Editing a nanobody against a RimI-like acetylase

The starting design was a 122-residue nanobody modelled against a ribosomal protein S18 acetylase RimI-like enzyme from an unclassified Janthinobacterium. All structures and binding changes described here were computed by a structure prediction model, and none was measured.

Target sequence: MFLPDNLDSLHTYAAKLGSHALRCEAWVAQKLVGLIAIYCNDHGTRTAFISNVSVLPDWYNRGIATQLLARAIEEARLAGMHEIRLEVDQDNASAIGLYCKAGFGKVSGTAQSIFMQRCIRI

Starting nanobody: QVQLQESGGGLVQAGGSLRLSCAASGSRFRIAAWGWYRQAPGKEREFVATIGPGGGTDYADSVKGRFTISRDNAKNTVYLQMNSLKPEDTAVYYCAVDLDGQIGYGEEDIYWGQGTQVTVSS

Structure prediction before any mutation:
């Protein structure tokens, strides 16, 4: 199991009670410092959906969101998904930048938000 | 913050149907997933159905084939169509939402409705 330099652990589990999302969690010294939630239950379209990326403010700018996103993409691939989508506020330049670096592109939007998508290589 | 308002509960004879609705209101939120849960007297709250951002659905084994969850994103509303109702379906039914979050420390907890009573008589 690979562990990033700035984290004590990174693990993923299905959150079956509640939302049925896969949760990827980043931990330092028994403290949850970041998480990402991704839905992989649309087997008809095989499109995963990222619903949450959160990092505690004291832990910003340490690559934690990047590592969580990379793990979530891999989990979607293992779950048999062929693409990943998300919705992000138009004014969230930091998040949009993160997603662009991870290979997401804009596909549509509204006045307040945009949808971004990437393919998952098999 | 989001507020949930459930409706459509009531008394129905076994074999009958009911349609539950739950509408979300509030400022500046997006819903990733909806769920329906139920709690009979003296029992723990149990999962009934969920619908994810892309429309993927999951059901408890006890309701598969009888219950259908659907969502209307334009109205921020989820529905539970309950057919072939049985006395063991008698419970308080709760809707739940998982909000779509952004990079940062957004609130990612499940939000719950107040519940609506469904009573199925023999």
């Amino acid at each position: 199991m690979f562990l990033p330099d700035n984290l004590d652990s990174l693990h993923t589990y299905a959150a079956k009670l509640g939302s049925h999302a896969l949760r990827c969690e980043a931990w330092v010294a028994q403290k949850l410092v970041g998480l990402i939630a991704i839905y992989c239950n649309d087997h008809g379209t095989r499109t995963a959906f990222i619903s949450n990326v959160s990092v505690l403010p004291d832990w910003y700018n340490r690559g934690i969101a990047t590592q969580l996103l990379a793990r979530a993409i891999e989990e979607a691939r293992l779950a048999g998904m062929h693409e990943i989508r998300l919705e992000v506020d138009q004014d969230n330049a930091s998040a949009i930048g993160l997603y662009c670096k991870a290979g997401f592109g804009k596909v549509s939007g509204t006045a307040q938000s945009i949808f971004m998508q990437r393919c998952i290589r098999i | 913050q989001v507020q949930l308002q459930e409706s459509g509960g009531g008394l129905v004879q076994a074999g009958g149907s009911l349609r539950l609705s739950c509408a979300a209101s509030g400022s500046r939120f997006r819903i990733a997933a909806w769920g329906w849960y139920r709690q009979a007297p003296g029992k723990e709250r149990e999962f009934v159905a969920t619908i994810g951002p892309g429309g993927g659905t999951d059901y408890a084994d006890s309701v598969k084939g009888r219950f259908t969850i659907s969502r209307d994103n334009a109205k921020n509303t989820v529905y539970l169509q309950m057919n072939s109702l049985k006395p063991e379906d008698t419970a308080v039914y709760y809707c739940a939402v998982d909000l779509d979050g952004q990079i940062g420390y957004g609130e990612e907890d499940i939000y719950w409705g107040q519940g609506t009573q469904v009573t199925v008589s023999s």

Residues are numbered sequentially along each chain, with no antibody numbering scheme. The nanobody lay across a set of target strands and their neighboring loops. Its CDR1 residue Arg30 formed salt bridges with target Glu87 and Asp89, while Pro53 in CDR2 rested on target Tyr39 and Phe49. In CDR3, Asp98 hydrogen-bonded to target Ser19 and Tyr39, and Asp100 lay against target Ser51, near Glu87. Framework residues met the target loop around Gly18 and His20.

The first candidate combined P53F and G56N in CDR2 and was predicted to destabilize the complex. Pro53 had fitted against target Tyr39 and Phe49, while Gly56 only grazed target Asn41 and Asp42. The model could not place the variant reliably. A bulky phenylalanine may have crowded the aromatic patch, but the two edits could not be judged separately.

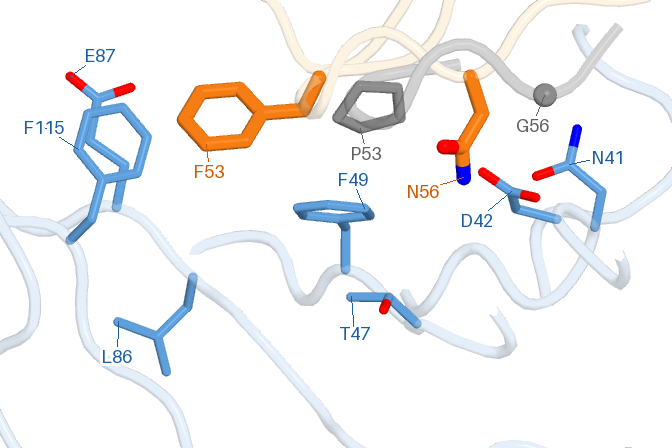
P53F and G56N near target Asn41, Asp42 and Phe49, with old side chains in gray, new ones in orange and target residues in blue, as in all the close-ups. Here and below, any dashes link polar atoms that lie close in one sampled model; the discussion ignores those that don't recur across predictions.

A32G, in CDR1, left predicted affinity about the same. Alanine and glycine both made only marginal contact with target Tyr39 and Ser51. The pose shifted, gaining backbone hydrogen bonds to target Tyr39 and Asn52 but losing framework packing on Gly18 and His20. These changes may have offset each other, and the starting design was kept.

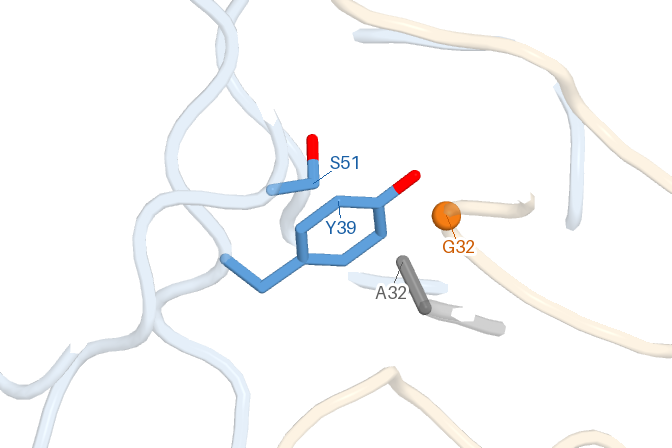
A32G beside target Tyr39 and Ser51.

With R30K and A33F together, predicted affinity was lower. Arg30 had paired with the target's acidic strand, and Ala33 had sat against target Tyr39. No dependable pose emerged. Lysine keeps the charge but lacks arginine's broad hydrogen-bonding head, and phenylalanine needs far more room than alanine, so either could have been responsible.

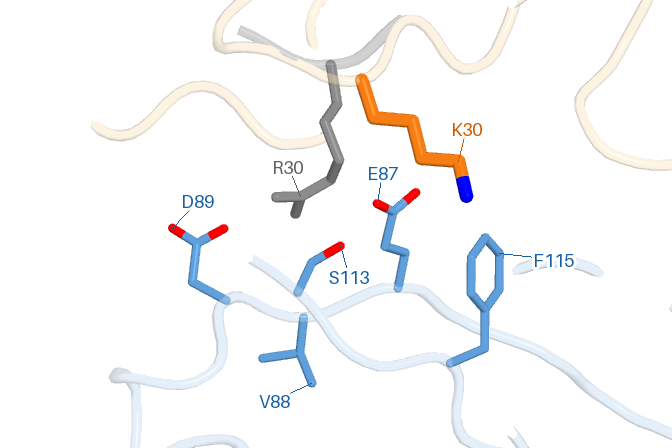
R30K near target Glu87 and Asp89, with the variant laid onto the earlier design's pose.

Pairing R30Y with D98A was expected to reduce affinity. It removed both the charge facing target Glu87 and Asp89 and the carboxylate bonded to target Ser19 and Tyr39. Losing polar anchors in two places may explain why the placement became uncertain.

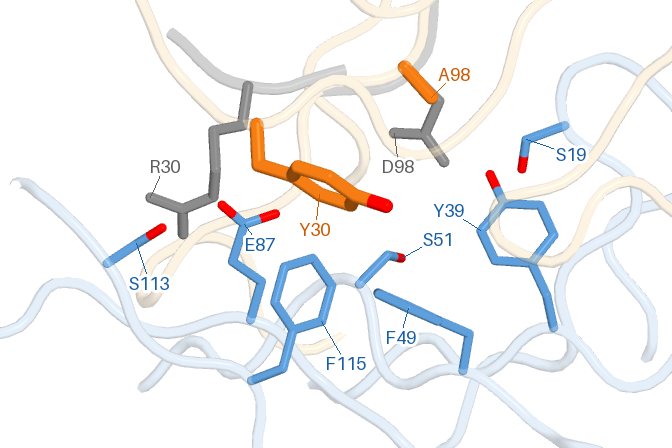
D98A and R30Y near target Ser19, Tyr39 and Glu87, with the variant laid onto the earlier design's pose.

G54R in CDR2 and G106Y in CDR3 were together predicted to destabilize the complex. The glycines had only brushed target Asp42 and Ser54, respectively, and the variant had no trustworthy pose, so contacts offered little explanation. Glycine permits backbone turns that larger residues resist, which may have mattered.

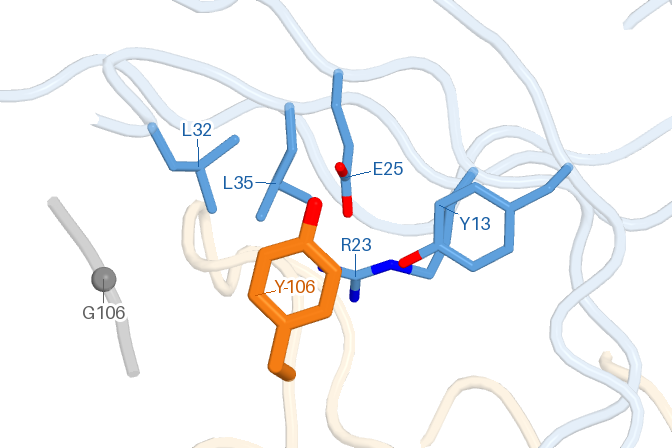
G106Y near target Arg23, Leu32 and Leu35, with the variant laid onto the earlier design's pose.

P53I on its own gave lower predicted affinity, again without a reliable pose. Isoleucine is nonpolar like proline, so hydrophobicity alone seemed insufficient against target Tyr39 and Phe49. Proline's compact ring, which also restrains the backbone, probably suited the spot better.

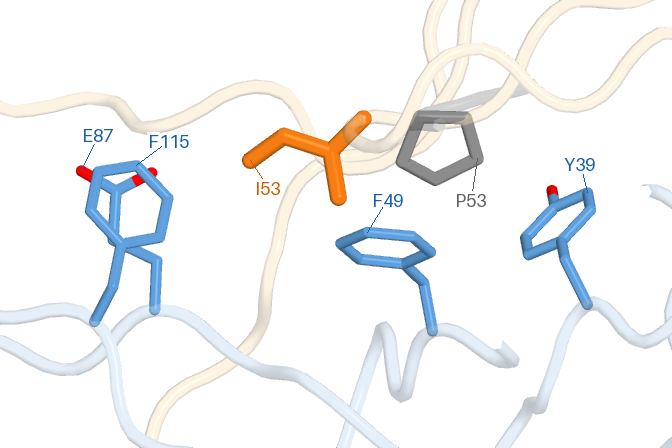
P53I beside target Tyr39 and Phe49.

The next candidate, G56Y with Y105L, was expected to enhance affinity. Where Gly56 had hardly reached target Asn41 and Asp42, tyrosine packed against them. In CDR3, Tyr105 had only skimmed target Val55 and Tyr60, whereas leucine settled among target Leu32, Leu35, Ser54 and Leu56, a largely aliphatic patch well matched to it. Either new contact could have outweighed the lost hydrogen bond from the nanobody's Asp58 to target Asn41. This became the best design so far.

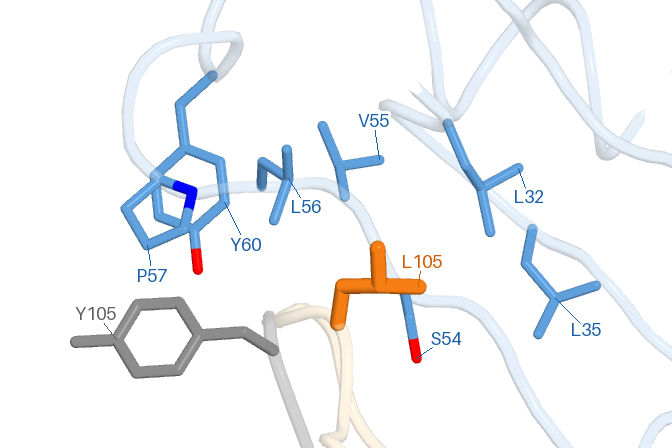
Y105L among target Leu32, Leu35, Ser54 and Leu56.

Adding A96L and D100K in CDR3 lowered predicted affinity. Leu96 packed on target Ser19, where alanine had barely reached Leu17, and Lys100 replaced a like-charge encounter with a salt bridge to target Glu87. However, the nanobody's Arg28 lost its salt bridges to target Asp89 and Asp91, and Arg30 lost its hydrogen bond to the Glu87 backbone. An attractive local pairing can apparently cost more elsewhere than it earns.

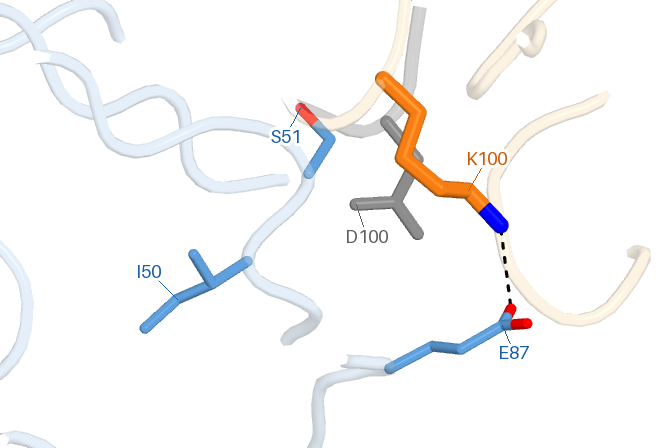
D100K beside target Ile50, Ser51 and Glu87.

P53S was predicted to destabilize the complex severely, and the model found no convincing pose. Small, polar serine offers neither proline's rigidity nor its nonpolar surface for target Tyr39 and Phe49. Together with the isoleucine result, this suggested a need for proline's particular shape.

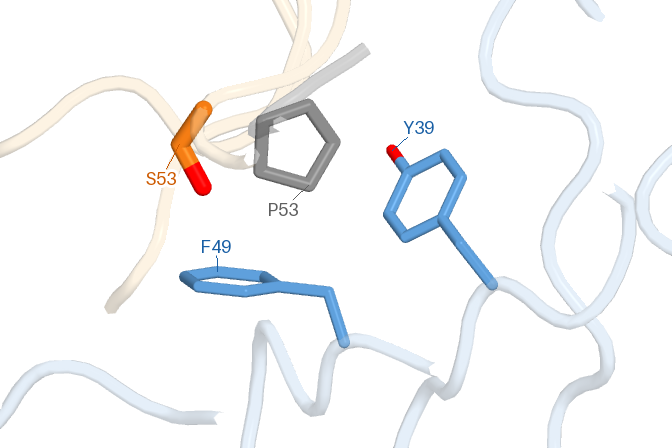
P53S beside target Tyr39 and Phe49.

With D100W, predicted affinity was higher. Aspartate had touched target Ser51 while holding a negative charge close to Glu87. Tryptophan spread over target Phe49, Ile50, Ser51 and Glu87 and hydrogen-bonded to that glutamate, so relief of repulsion and broader packing probably both helped. The nanobody's Asp98 also gained a salt bridge with target Lys16. The edit was carried forward.

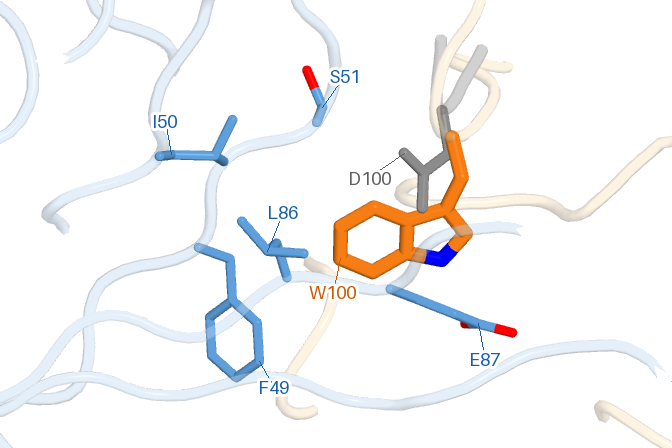
D100W against target Phe49, Ile50, Ser51 and Glu87.

G101N and G104E, both in CDR3, were expected to reduce affinity. The glycines had hydrogen-bonded through their backbones to target Ser51 and Ser54. In the shifted pose, Asn101 scarcely touched those serines and Glu104 found no lasting partner. Added side chains may have kept the loop from lying close to the strand.

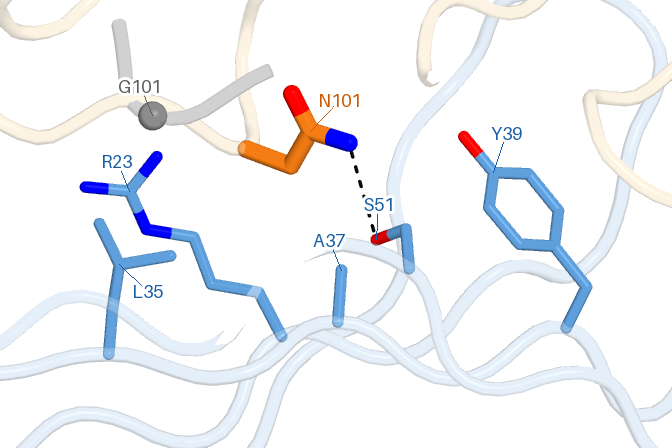
G101N near target Ala37, Tyr39 and Ser51, with the old binder laid onto the new pose.

R30L with L105Q gave much lower predicted affinity. Arg30 had held target Glu87 and Asp89, and Leu105 had occupied the patch around target Leu32, Leu35 and Leu56. The pose moved, and neither replacement kept a steady contact. Both were plausible mismatches, with a nonpolar side chain offered to acids and a polar one to leucines.

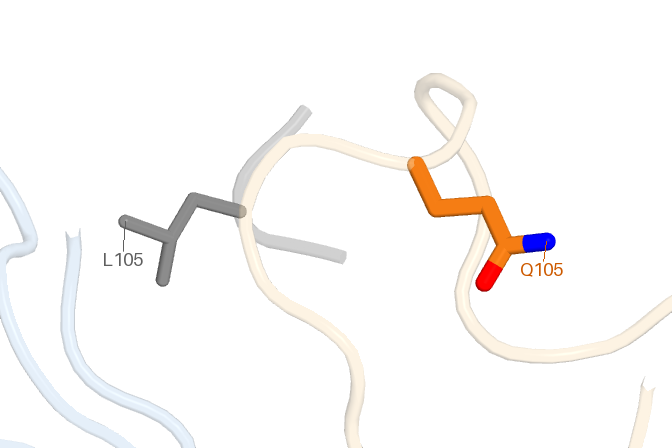
L105Q, with the old binder laid onto the new pose and no target residue near enough to be drawn.

The CDR3 pair L99H and I103N was predicted to destabilize the complex. Leu99 had lightly touched target Ser51 and Asn52, but histidine made no stable contact, and Asn103 only grazed the target Ser54 on which isoleucine had packed. As the pose shifted, the nanobody's Phe47, Thr50 and Asp58 lost contacts with target His20, which may have contributed.

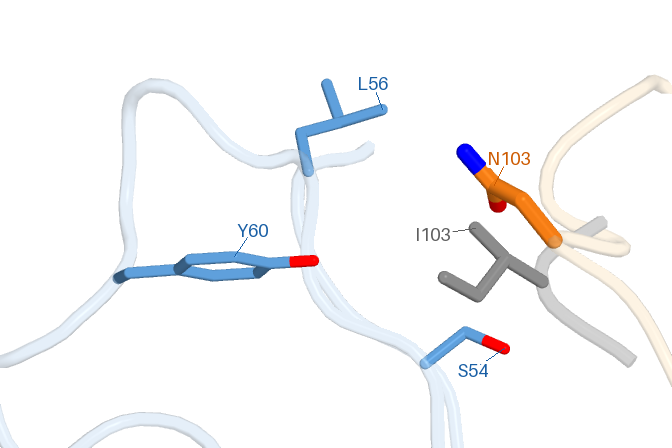
I103N near target Ser54, Leu56 and Tyr60.

P53R with G54S was expected to reduce affinity sharply. Ser54 of the nanobody gained a hydrogen bond to target Asp42, where glycine had merely brushed Phe49. Arg53, however, gave up proline's packing on target Tyr39 and Phe49 and only glanced off Phe115. That loss was the likelier cause, given the single edits at this position.

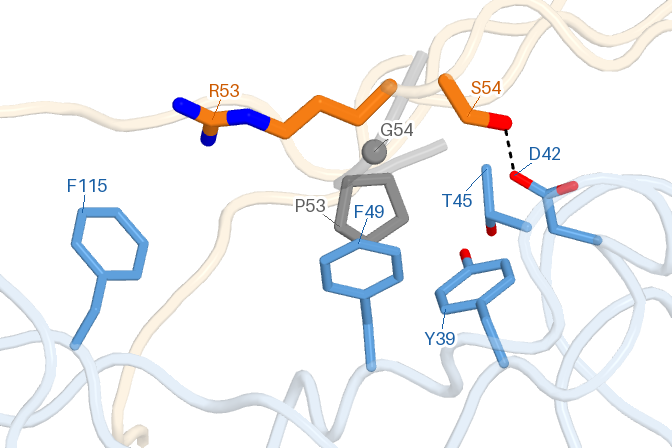
P53R and G54S near target Tyr39, Asp42, Phe49 and Phe115.

W100N with I103Q was predicted to stabilize the complex. The pose shifted, and in place of tryptophan's contacts around target Phe49 and Glu87, Asn100 packed on target Ala37 and hydrogen-bonded to Tyr39, Ser51 and, through the backbone, Asn52. Gln103 lost isoleucine's contact with target Ser54 and gained none. A small neutral amide seemed to suit this polar niche, though Gln103 may have helped the loop rearrange. Both edits entered the best design so far.

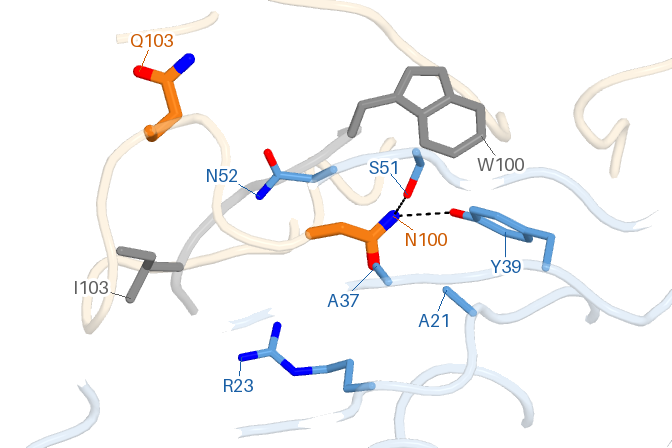
W100N and I103Q near target Ala37, Tyr39, Ser51 and Asn52, with the old binder laid onto the new pose.

Y56W with D109E raised predicted affinity, and both edits were kept. Tryptophan retained tyrosine's packing on target Asn41 and Asp42 and also reached His20. In CDR3, Glu109 lost the salt bridge that aspartate had made with target Arg23. The larger ring was the more visible source of the gain, although neither edit was tested alone.

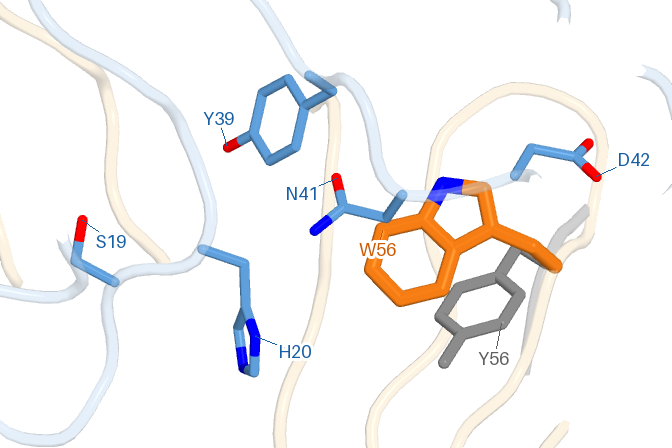
Y56W against target His20, Asn41 and Asp42.

That candidate was the best overall, with a confidently modelled interface and far higher predicted affinity than the start. It differed from the starting design by G56W, D100N, I103Q, Y105L and D109E.

Final nanobody: QVQLQESGGGLVQAGGSLRLSCAASGSRFRIAAWGWYRQAPGKEREFVATIGPGGWTDYADSVKGRFTISRDNAKNTVYLQMNSLKPEDTAVYYCAVDLNGQQGLGEEEIYWGQGTQVTVSS

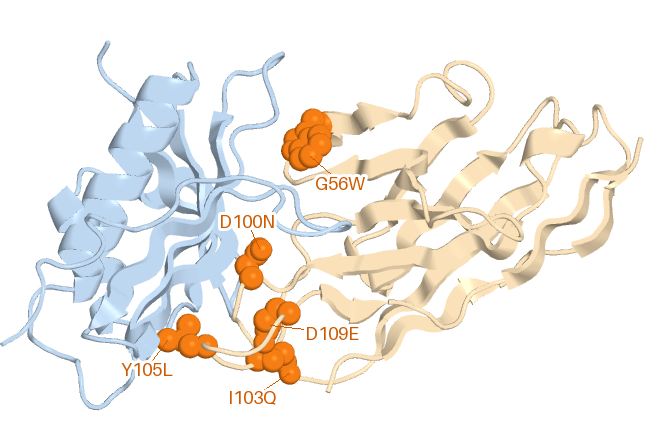
The whole final complex, with the target in pale blue, the nanobody in pale orange and side chains that differ from the start as orange spheres.

For this target, the predictions favor a binder with proline at position 53 against target Tyr39 and Phe49, a large aromatic at 56 over target His20, Asn41 and Asp42, and leucine at 105 in the patch of target Leu32, Leu35 and Leu56. Position 100 did best uncharged, ending as an asparagine bonded to target Tyr39 and Ser51. The final interface also used Arg30 opposite target Glu87 and Asp89, Asp98 at target Ser19, and Glu108 at target Lys16.

The predictions most clearly discourage replacing Pro53. Paired edits, which make weaker evidence, also argue against removing Arg30, putting a polar residue at 105, or adding side chains to the nanobody's glycines at 54, 101, 104 and 106. A new salt bridge or hydrogen bond was not enough when established contacts were lost along with it.